Scientist: A methionine on a helix of our target, a synaptotagmin-4-like protein from Plakobranchidae, offers a greasy surface amid polar and charged neighbours.

The target sequence is MGVVEEKISEMRRMEETQNRPREKKTDLGHLQVDLLLDSRQHKLNVGVAQARGLPSQHLTGAPDPYVRITIWQFGQVVNQFQTVVKKNTTAPVYDETFDAQVNVKTKALSHTRIVFSVHDRDRLRGDPLLGLVLMGLGATEDSVIEHWDETMVGNGRRVCRWHYIMEKGETQDA

The starting minibinder, 65 residues long, is QRRSMEGMTKEEIEEALRELEEQAEAVKRKLEEGGGPDSEAYRRLYYALRQMILEARLALVFRDQ

The two are predicted to dock like this:
């Protein structure tokens, strides 16, 4: 127990050192994701490790969160994935990875967008969106821009980072 | 009309990359000065430059394969 908690604390301290949030903070929490480009196999491996600090509702309490992953190339959806649902938590641990077949030509990679959508499983309210992380084309946060660039240039090397979860409505200019 | 990185030499790509990085840094400074009526235009320009930088860096990486 103490060793695991110490390891988790170490990972969180490393995340704070490597992520430099721009002056905007959200109260929607953070999402830890990882990426691995394997251009020889035409694959992008996308991992969703965990979230932290997801919003609670005063009447219903902690959400039942899941993450939907949508990958676009040239404005068309080329892959969609979804994590399992975790119940009643503001800090879900998923540790799930997904293999996406993608076009790995230079223009295709530069026109790739990944949207991680964090939803609350709530069948009565249609699974409201808690927030999102946008990577690749149209990204507006330095942490995600740096993560994407490092993944693309570092082909074959897994890169794992924390990102602020943002409100829908952040522009995704193409 | 599209950029043709595959027709450029390694040295030409490296020079284009230096120029793009210089331009992106200048635009980033404009964004950090902040808040003016042109901030959306500078933001869009910055992202376009970052996209071109990524393409140039990928072109260099793929020459080594």
């Amino acid at each position: 127990m103490g060793v695991v908690e110490e390891k988790i604390s170490e990972m969180r301290r490393m995340e704070e050192t490597q992520n430099r949030p721009r002056e905007k903070k959200t109260d929607l929490g953070h999402l830890q994701v990882d990426l691995l480009l394997d251009s020889r196999q035409h694959k992008l491996n996308v991992g969703v490790a965990q979230a932290r600090g997801l919003p609670s509702q005063h009447l219903t309490g902690a959400p039942d969160p899941y993450v939907r992953i949508t990958i676009w190339q040239f404005g068309q959806v080329v892959n969609q994935f979804q994590t399992v649902v975790k119940k009643n938590t503001t800090a879900p641990v998923y540790d799930e990875t997904f293999d996406a077949q993608v076009n790995v030509k230079t223009k295709a990679l530069s026109h790739t967008r990944i949207v991680f959508s964090v939803h609350d499983r709530d069948r009565l309210r249609g699974d409201p969106l808690l927030g999102l992380v946008l990577m690749g084309l149209g990204a507006t946060e330095d942490s995600v821009i740096e993560h994407w660039d490092e993944t693309m240039v570092g082909n074959g090397r897994r890169v794992c980072r924390w990102h602020y979860i943002m409100e829908k409505g952040e522009t995704q200019d193409a | 009309q599209r950029r043709s990185m595959e027709g450029m030499t390694k040295e030409e790509i490296e020079e284009a990359l230096r120029e793009l990085e210089e331009q992106a840094e200048a635009v980033k400074r404009k964004l950090e000065e902040g808040g003016g009526p042109d901030s959306e235009a500078y933001r869009r320009l910055y992202y376009a430059l970052r996209q071109m930088i990524l393409e140039a860096r990928l072109a260099l990486v793929f020459r080594d394969q």

How do they meet?

Colleague: Every structure and outcome here is a model's prediction, untested by experiment. The binder's second helix lays L54 and L58 against that methionine, M152. Binder E55 and R50 form salt bridges with target K107 and D149, respectively, while binder Y47 rests on target T140 and I145. Any residue numbered above 65 belongs to the target.

Scientist: What does K28R/E32K/L58I do to the binder?

Colleague: The modelled interface deteriorates, and no reliable pose emerges. On the first helix, K28 only grazes the target and E32 has no stable contact, but L58 nestles against target T106, L109 and M152. Isoleucine branches nearer the backbone and may fit that patch poorly.

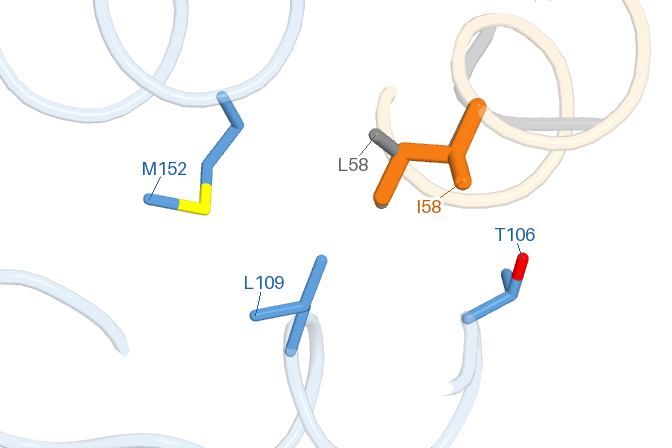
L58I overlaid on the earlier pose beside T106, L109 and M152, with the old side chain gray, the new one orange and target residues blue. Each close-up shows one of several predicted models, with close polar atoms joined by dashes; the text goes by what most predictions agree on, which may be fewer bonds.

Scientist: And R57E/L58I?

Colleague: This variant is less likely to bind, by the model. R57 normally leans on target V153, and a glutamate there might be repelled by nearby D149. With the pose uncertain and L58 also changed, neither edit can be singled out.

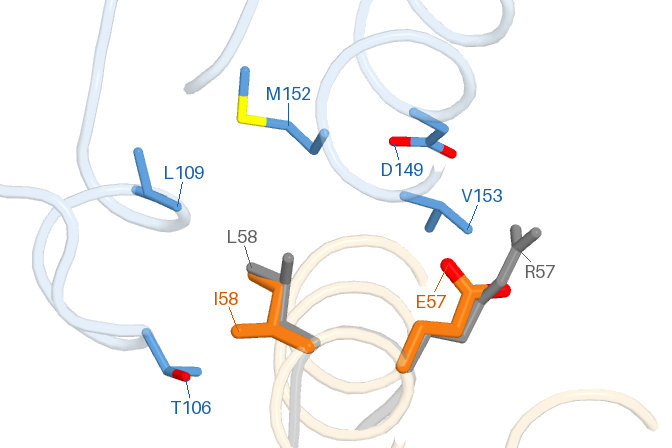
R57E/L58I overlaid on the earlier pose, with target L109, D149, M152 and V153.

Scientist: How does K28E/R43K/E55Y fare?

Colleague: The modelled interface deteriorates sharply, leaving no dependable placement. K28 and R43 are peripheral, whereas E55 pairs with target K107 and hydrogen-bonds to S110. Tyrosine adds bulk and removes the negative charge, a plausible cause.

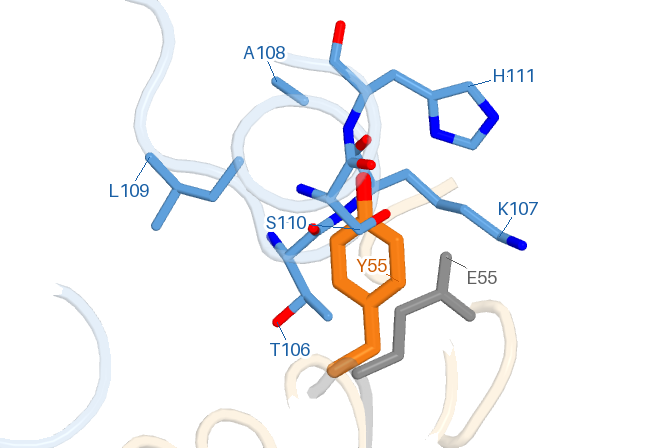
E55Y superimposed on the earlier pose, near target T106, K107 and S110.

Scientist: What about E32R/L54A/R57Q?

Colleague: Binding becomes far less likely, by the model, which cannot settle on a pose. Alanine is probably too short to cover target M152 as L54 does, and glutamine may disturb R57's contact with V153.

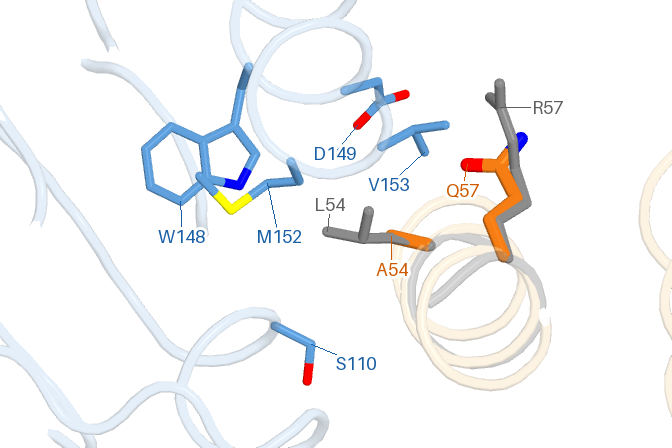
L54A/R57Q on the earlier pose, with target W148, M152 and V153.

Scientist: What happens with R44K/L58I?

Colleague: The modelled interface deteriorates, with no trustworthy pose. R44 has no lasting target contact and lysine keeps its charge, so suspicion falls on L58I. Recurring setbacks with that edit suggest that shape matters beside target L109 and M152, as well as hydrophobicity.

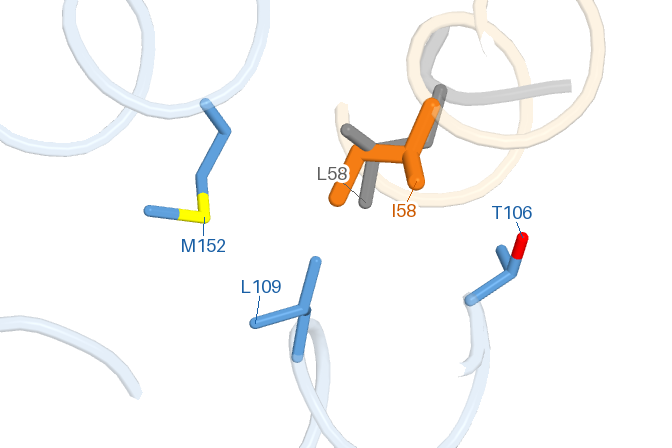
L58I with target T106, L109 and M152.

Scientist: And K28H/L54M/V61F?

Colleague: By the model, it is much less likely to bind, and its placement is unresolved. Flexible methionine may fit target M152 less snugly than L54, while phenylalanine could crowd the spot where V61 just brushes V153.

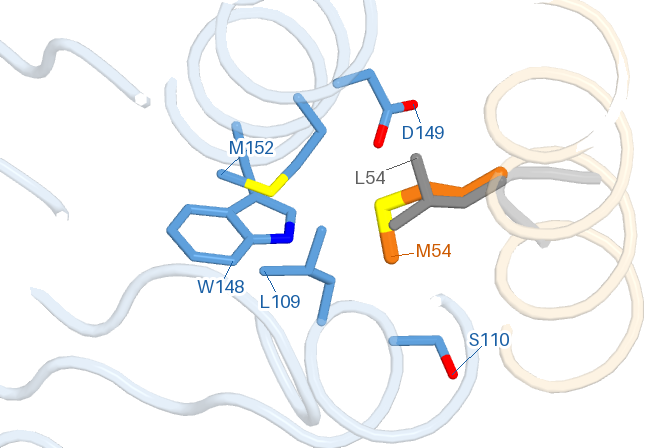
L54M overlaid on the earlier pose, beside target S110, D149 and M152.

Scientist: What comes of E32D/Q51R/F62K?

Colleague: The modelled interface improves, making this the working design. Q51's hydrogen bond to the target S110 backbone gives way to R51 lying against S110, H111 and L137, perhaps thanks to arginine's reach. F62's packing against target S39 and L109 becomes a K62 hydrogen bond to T106, while D32 stays out of steady contact. The pose shifts too: binder Y46 now meets T140 and I145, and Y47 hydrogen-bonds to the G138 backbone. No single edit can take the credit.

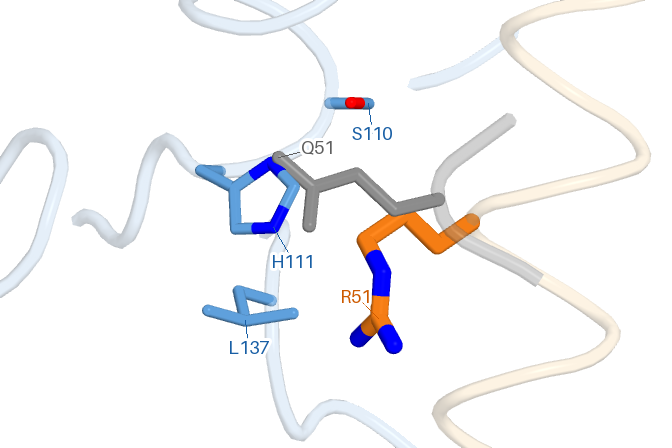
Q51R with target S110, H111 and L137.

Scientist: From there, what does Y47I/V61K do?

Colleague: The modelled interface deteriorates greatly, and no clear pose remains. Isoleucine cannot supply Y47's hydrogen bond to target G138, and lysine puts a charge where V61 now touches hydrophobic V153. Either could be responsible.

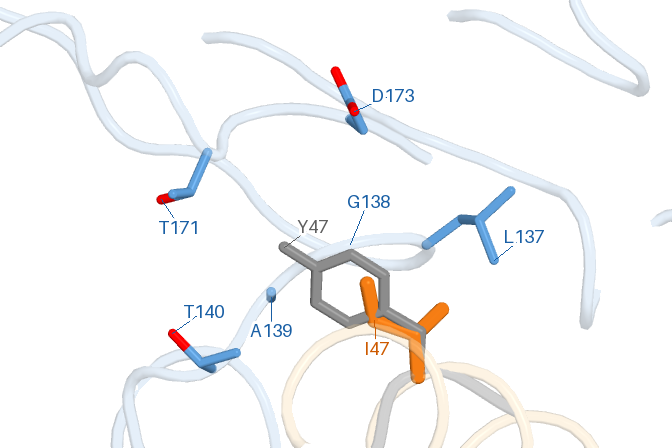
Y47I on the earlier pose, near target G138 and T140.

Scientist: How about R43A/E55K/L58M?

Colleague: The model finds it far less likely to bind and cannot place it reliably. R43 has no stable contact to lose, but E55K turns attraction to target K107 into probable repulsion. Methionine may also spoil L58's fit against L109 and M152.

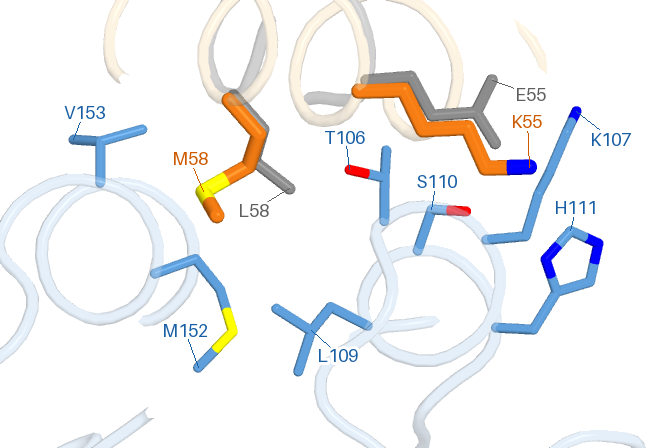
E55K/L58M superimposed on the earlier pose, with target K107, L109, S110 and M152.

Scientist: And E33G/R50E/L58V?

Colleague: There is a large deterioration in the modelled interface, with no settled pose. R50 lies on target I145 and pairs with D149, which would probably repel glutamate. Valine shortens the hydrophobic side chain at 58, and glycine could loosen the first helix.

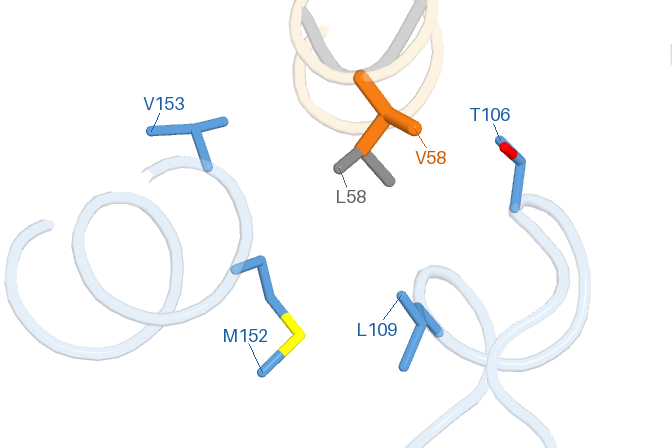
L58V on the earlier pose, beside target T106, L109, M152 and V153.

Scientist: What does S39G/L54K/V61L give?

Colleague: A variant much less likely to bind, by the model. L54 sits against target S110 and M152, where burying a lysine's charge would probably be costly. Without a credible pose, I can't exclude effects from glycine in the binder's helix or leucine beside target V153.

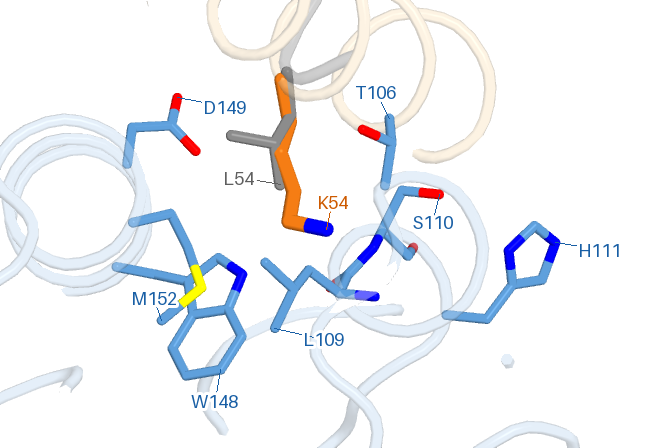
L54K overlaid on the earlier pose, among target S110, W148, D149 and M152.

Scientist: What about E19S/S39V/Y47I?

Colleague: The modelled interface improves, and this becomes the working design. I47 still rests on target G138 and T140 without tyrosine's hydrogen bond, and binder positions 19 and 39 make no steady contact before or after. L54 gains contact with D149, although R57 loses a salt bridge to it and R51 approaches the like-charged K107. These contacts don't readily explain the gain. Since Y47I is tolerated here, V61K looks the likelier culprit in Y47I/V61K.

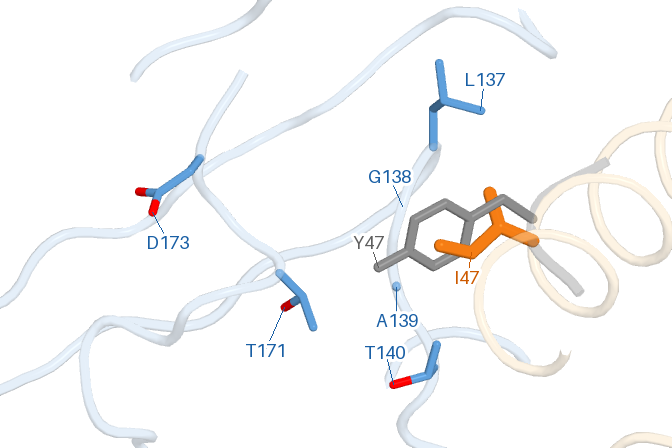
Y47I with target L137, G138 and T140.

Scientist: How does R50H/E55K/V61T compare?

Colleague: It is far less likely to bind, by the model, and adopts a different pose. H50 lies against target S110 and M152, giving up R50's contacts with I145 and D149. K55 and T61 lose steady contact altogether. Removing the salt bridges at 50 and 55 plausibly unseats the helix.

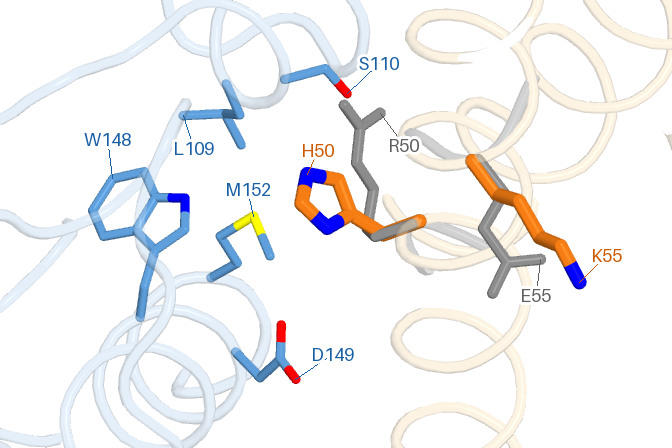
R50H/E55K with the old binder overlaid on the new pose, near target S110, D149 and M152.

Scientist: And E55K/R57Y/K62N?

Colleague: The modelled interface deteriorates severely, and the pose is undetermined. Lysine at 55 would again face target K107, fitting the idea that this position needs an acid. The other edits may disturb R57's contact with V153 and K62's hydrogen bond to T106.

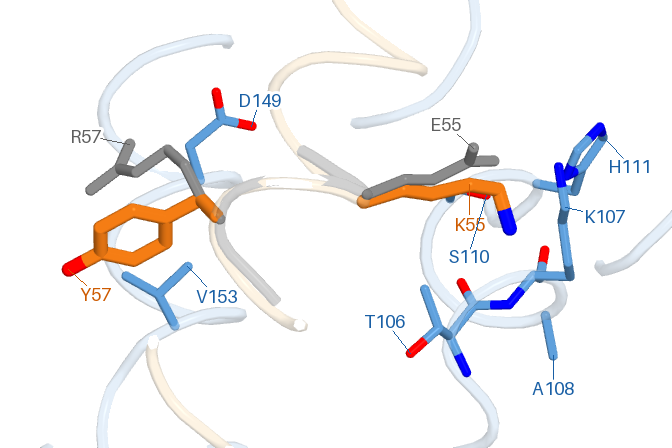
E55K/R57Y on the earlier pose, with target K107, S110, D149 and V153.

Scientist: What happens with K28H/L58V?

Colleague: Binding is much less likely, by the model, with no convincing placement. In the working design, K28 hydrogen-bonds to the target T140 backbone and pairs with D142. Histidine, shorter and mostly neutral, may do neither. Valine probably also falls short of L58's reach across T106, L109, M152 and V153.

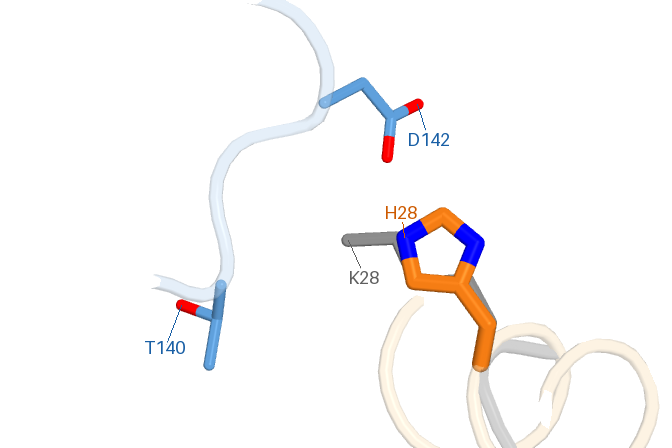
K28H superimposed on the earlier pose, beside target T140 and D142.

Scientist: How about R43K/I47T/L54F?

Colleague: The modelled interface deteriorates greatly. F54 keeps target S110 and M152 and reaches L109 and W148, but the pose shifts. Binder R50 slips off I145, R57 off V153 and L58 off L109, although R57 regains its bridge to D149. T47 trades T140 for L137, and K43 loses R43's contact with T171. The bigger ring may win contacts at its neighbours' expense, though its effect isn't isolated.

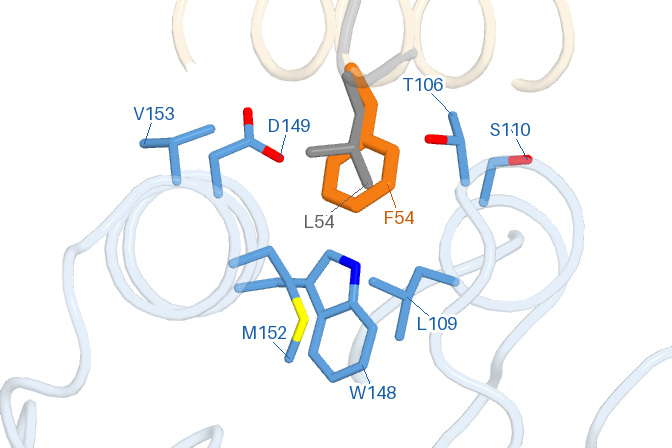
L54F among target L109, S110, W148 and M152.

Scientist: And R43Q/R50S/V61I?

Colleague: By the model, this variant is far less likely to bind, and it has no firm pose. Serine lacks the length and charge with which R50 engages target I145 and D149, my leading explanation. R43's contact with T171 and V61's with V153 may suffer too.

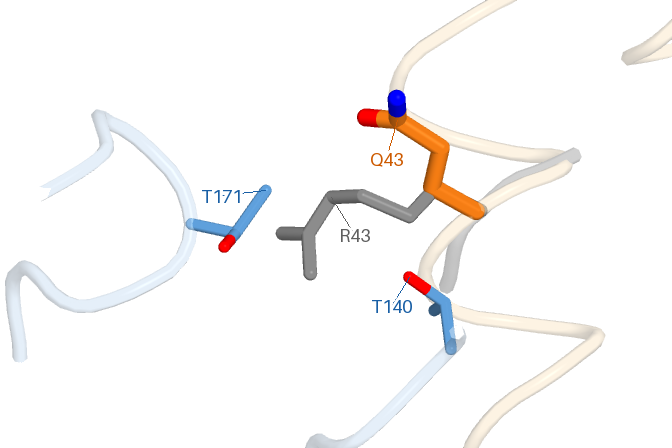
R43Q on the earlier pose, near target T140 and T171.

Scientist: What does I13L/A48S do?

Colleague: The modelled interface improves, so both edits join the working design. The pose shifts, yet neither position touches the target steadily before or after. The contacts leave this gain unexplained.

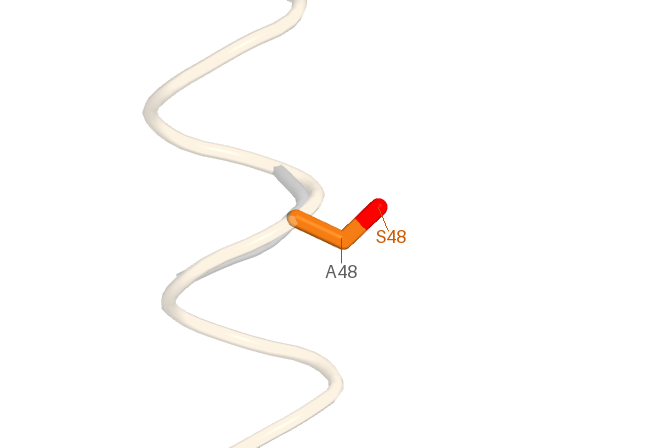
A48S with the old binder overlaid on the new pose.

Scientist: Which design comes out best overall?

Colleague: That one, carrying I13L/E19S/E32D/S39V/Y47I/A48S/Q51R/F62K. By the model, it is far more likely to bind than the starting design, and its interface is predicted with confidence.

Its sequence is QRRSMEGMTKEELEEALRSLEEQAEAVKRKLDEGGGPDVEAYRRLYISLRRMILEARLALVKRDQ

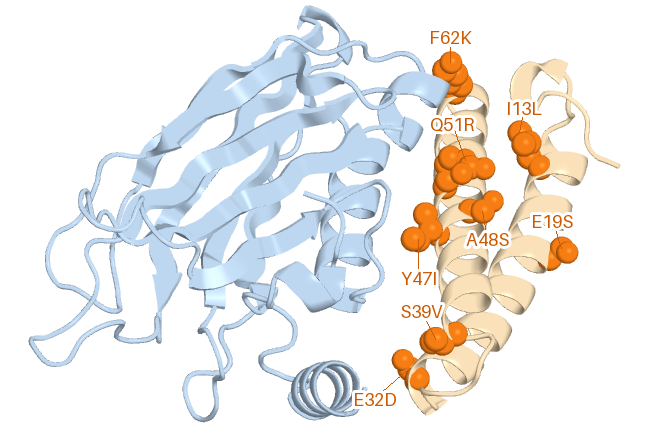
The whole final complex, with the target pale blue, the binder pale orange and side chains that differ from the start as orange spheres.

Scientist: So what does this target want from a binder?

Colleague: The predictions favor a helix with a leucine centre flanked by complementary charges. Binder L54 and L58 cover target M152, with L58 extending to T106, L109 and V153. Glutamate at 55 engages target K107 and S110, and arginine at 50 engages D149 and I145.

Around that centre, the best design lays long arginines at 51, against target S110, H111 and L137, and at 57, against V153. Aromatic Y46 and hydrophobic I47 cover the target loop around T140, whose backbone accepts a hydrogen bond from binder K28.

The predictions argue against removing or reversing the charges at 50 and 55, reshaping either central leucine, or placing lysine at 54 or, probably, 61. Because every variant combines edits, these preferences remain inferences, best supported where the same position changes repeatedly with the same result.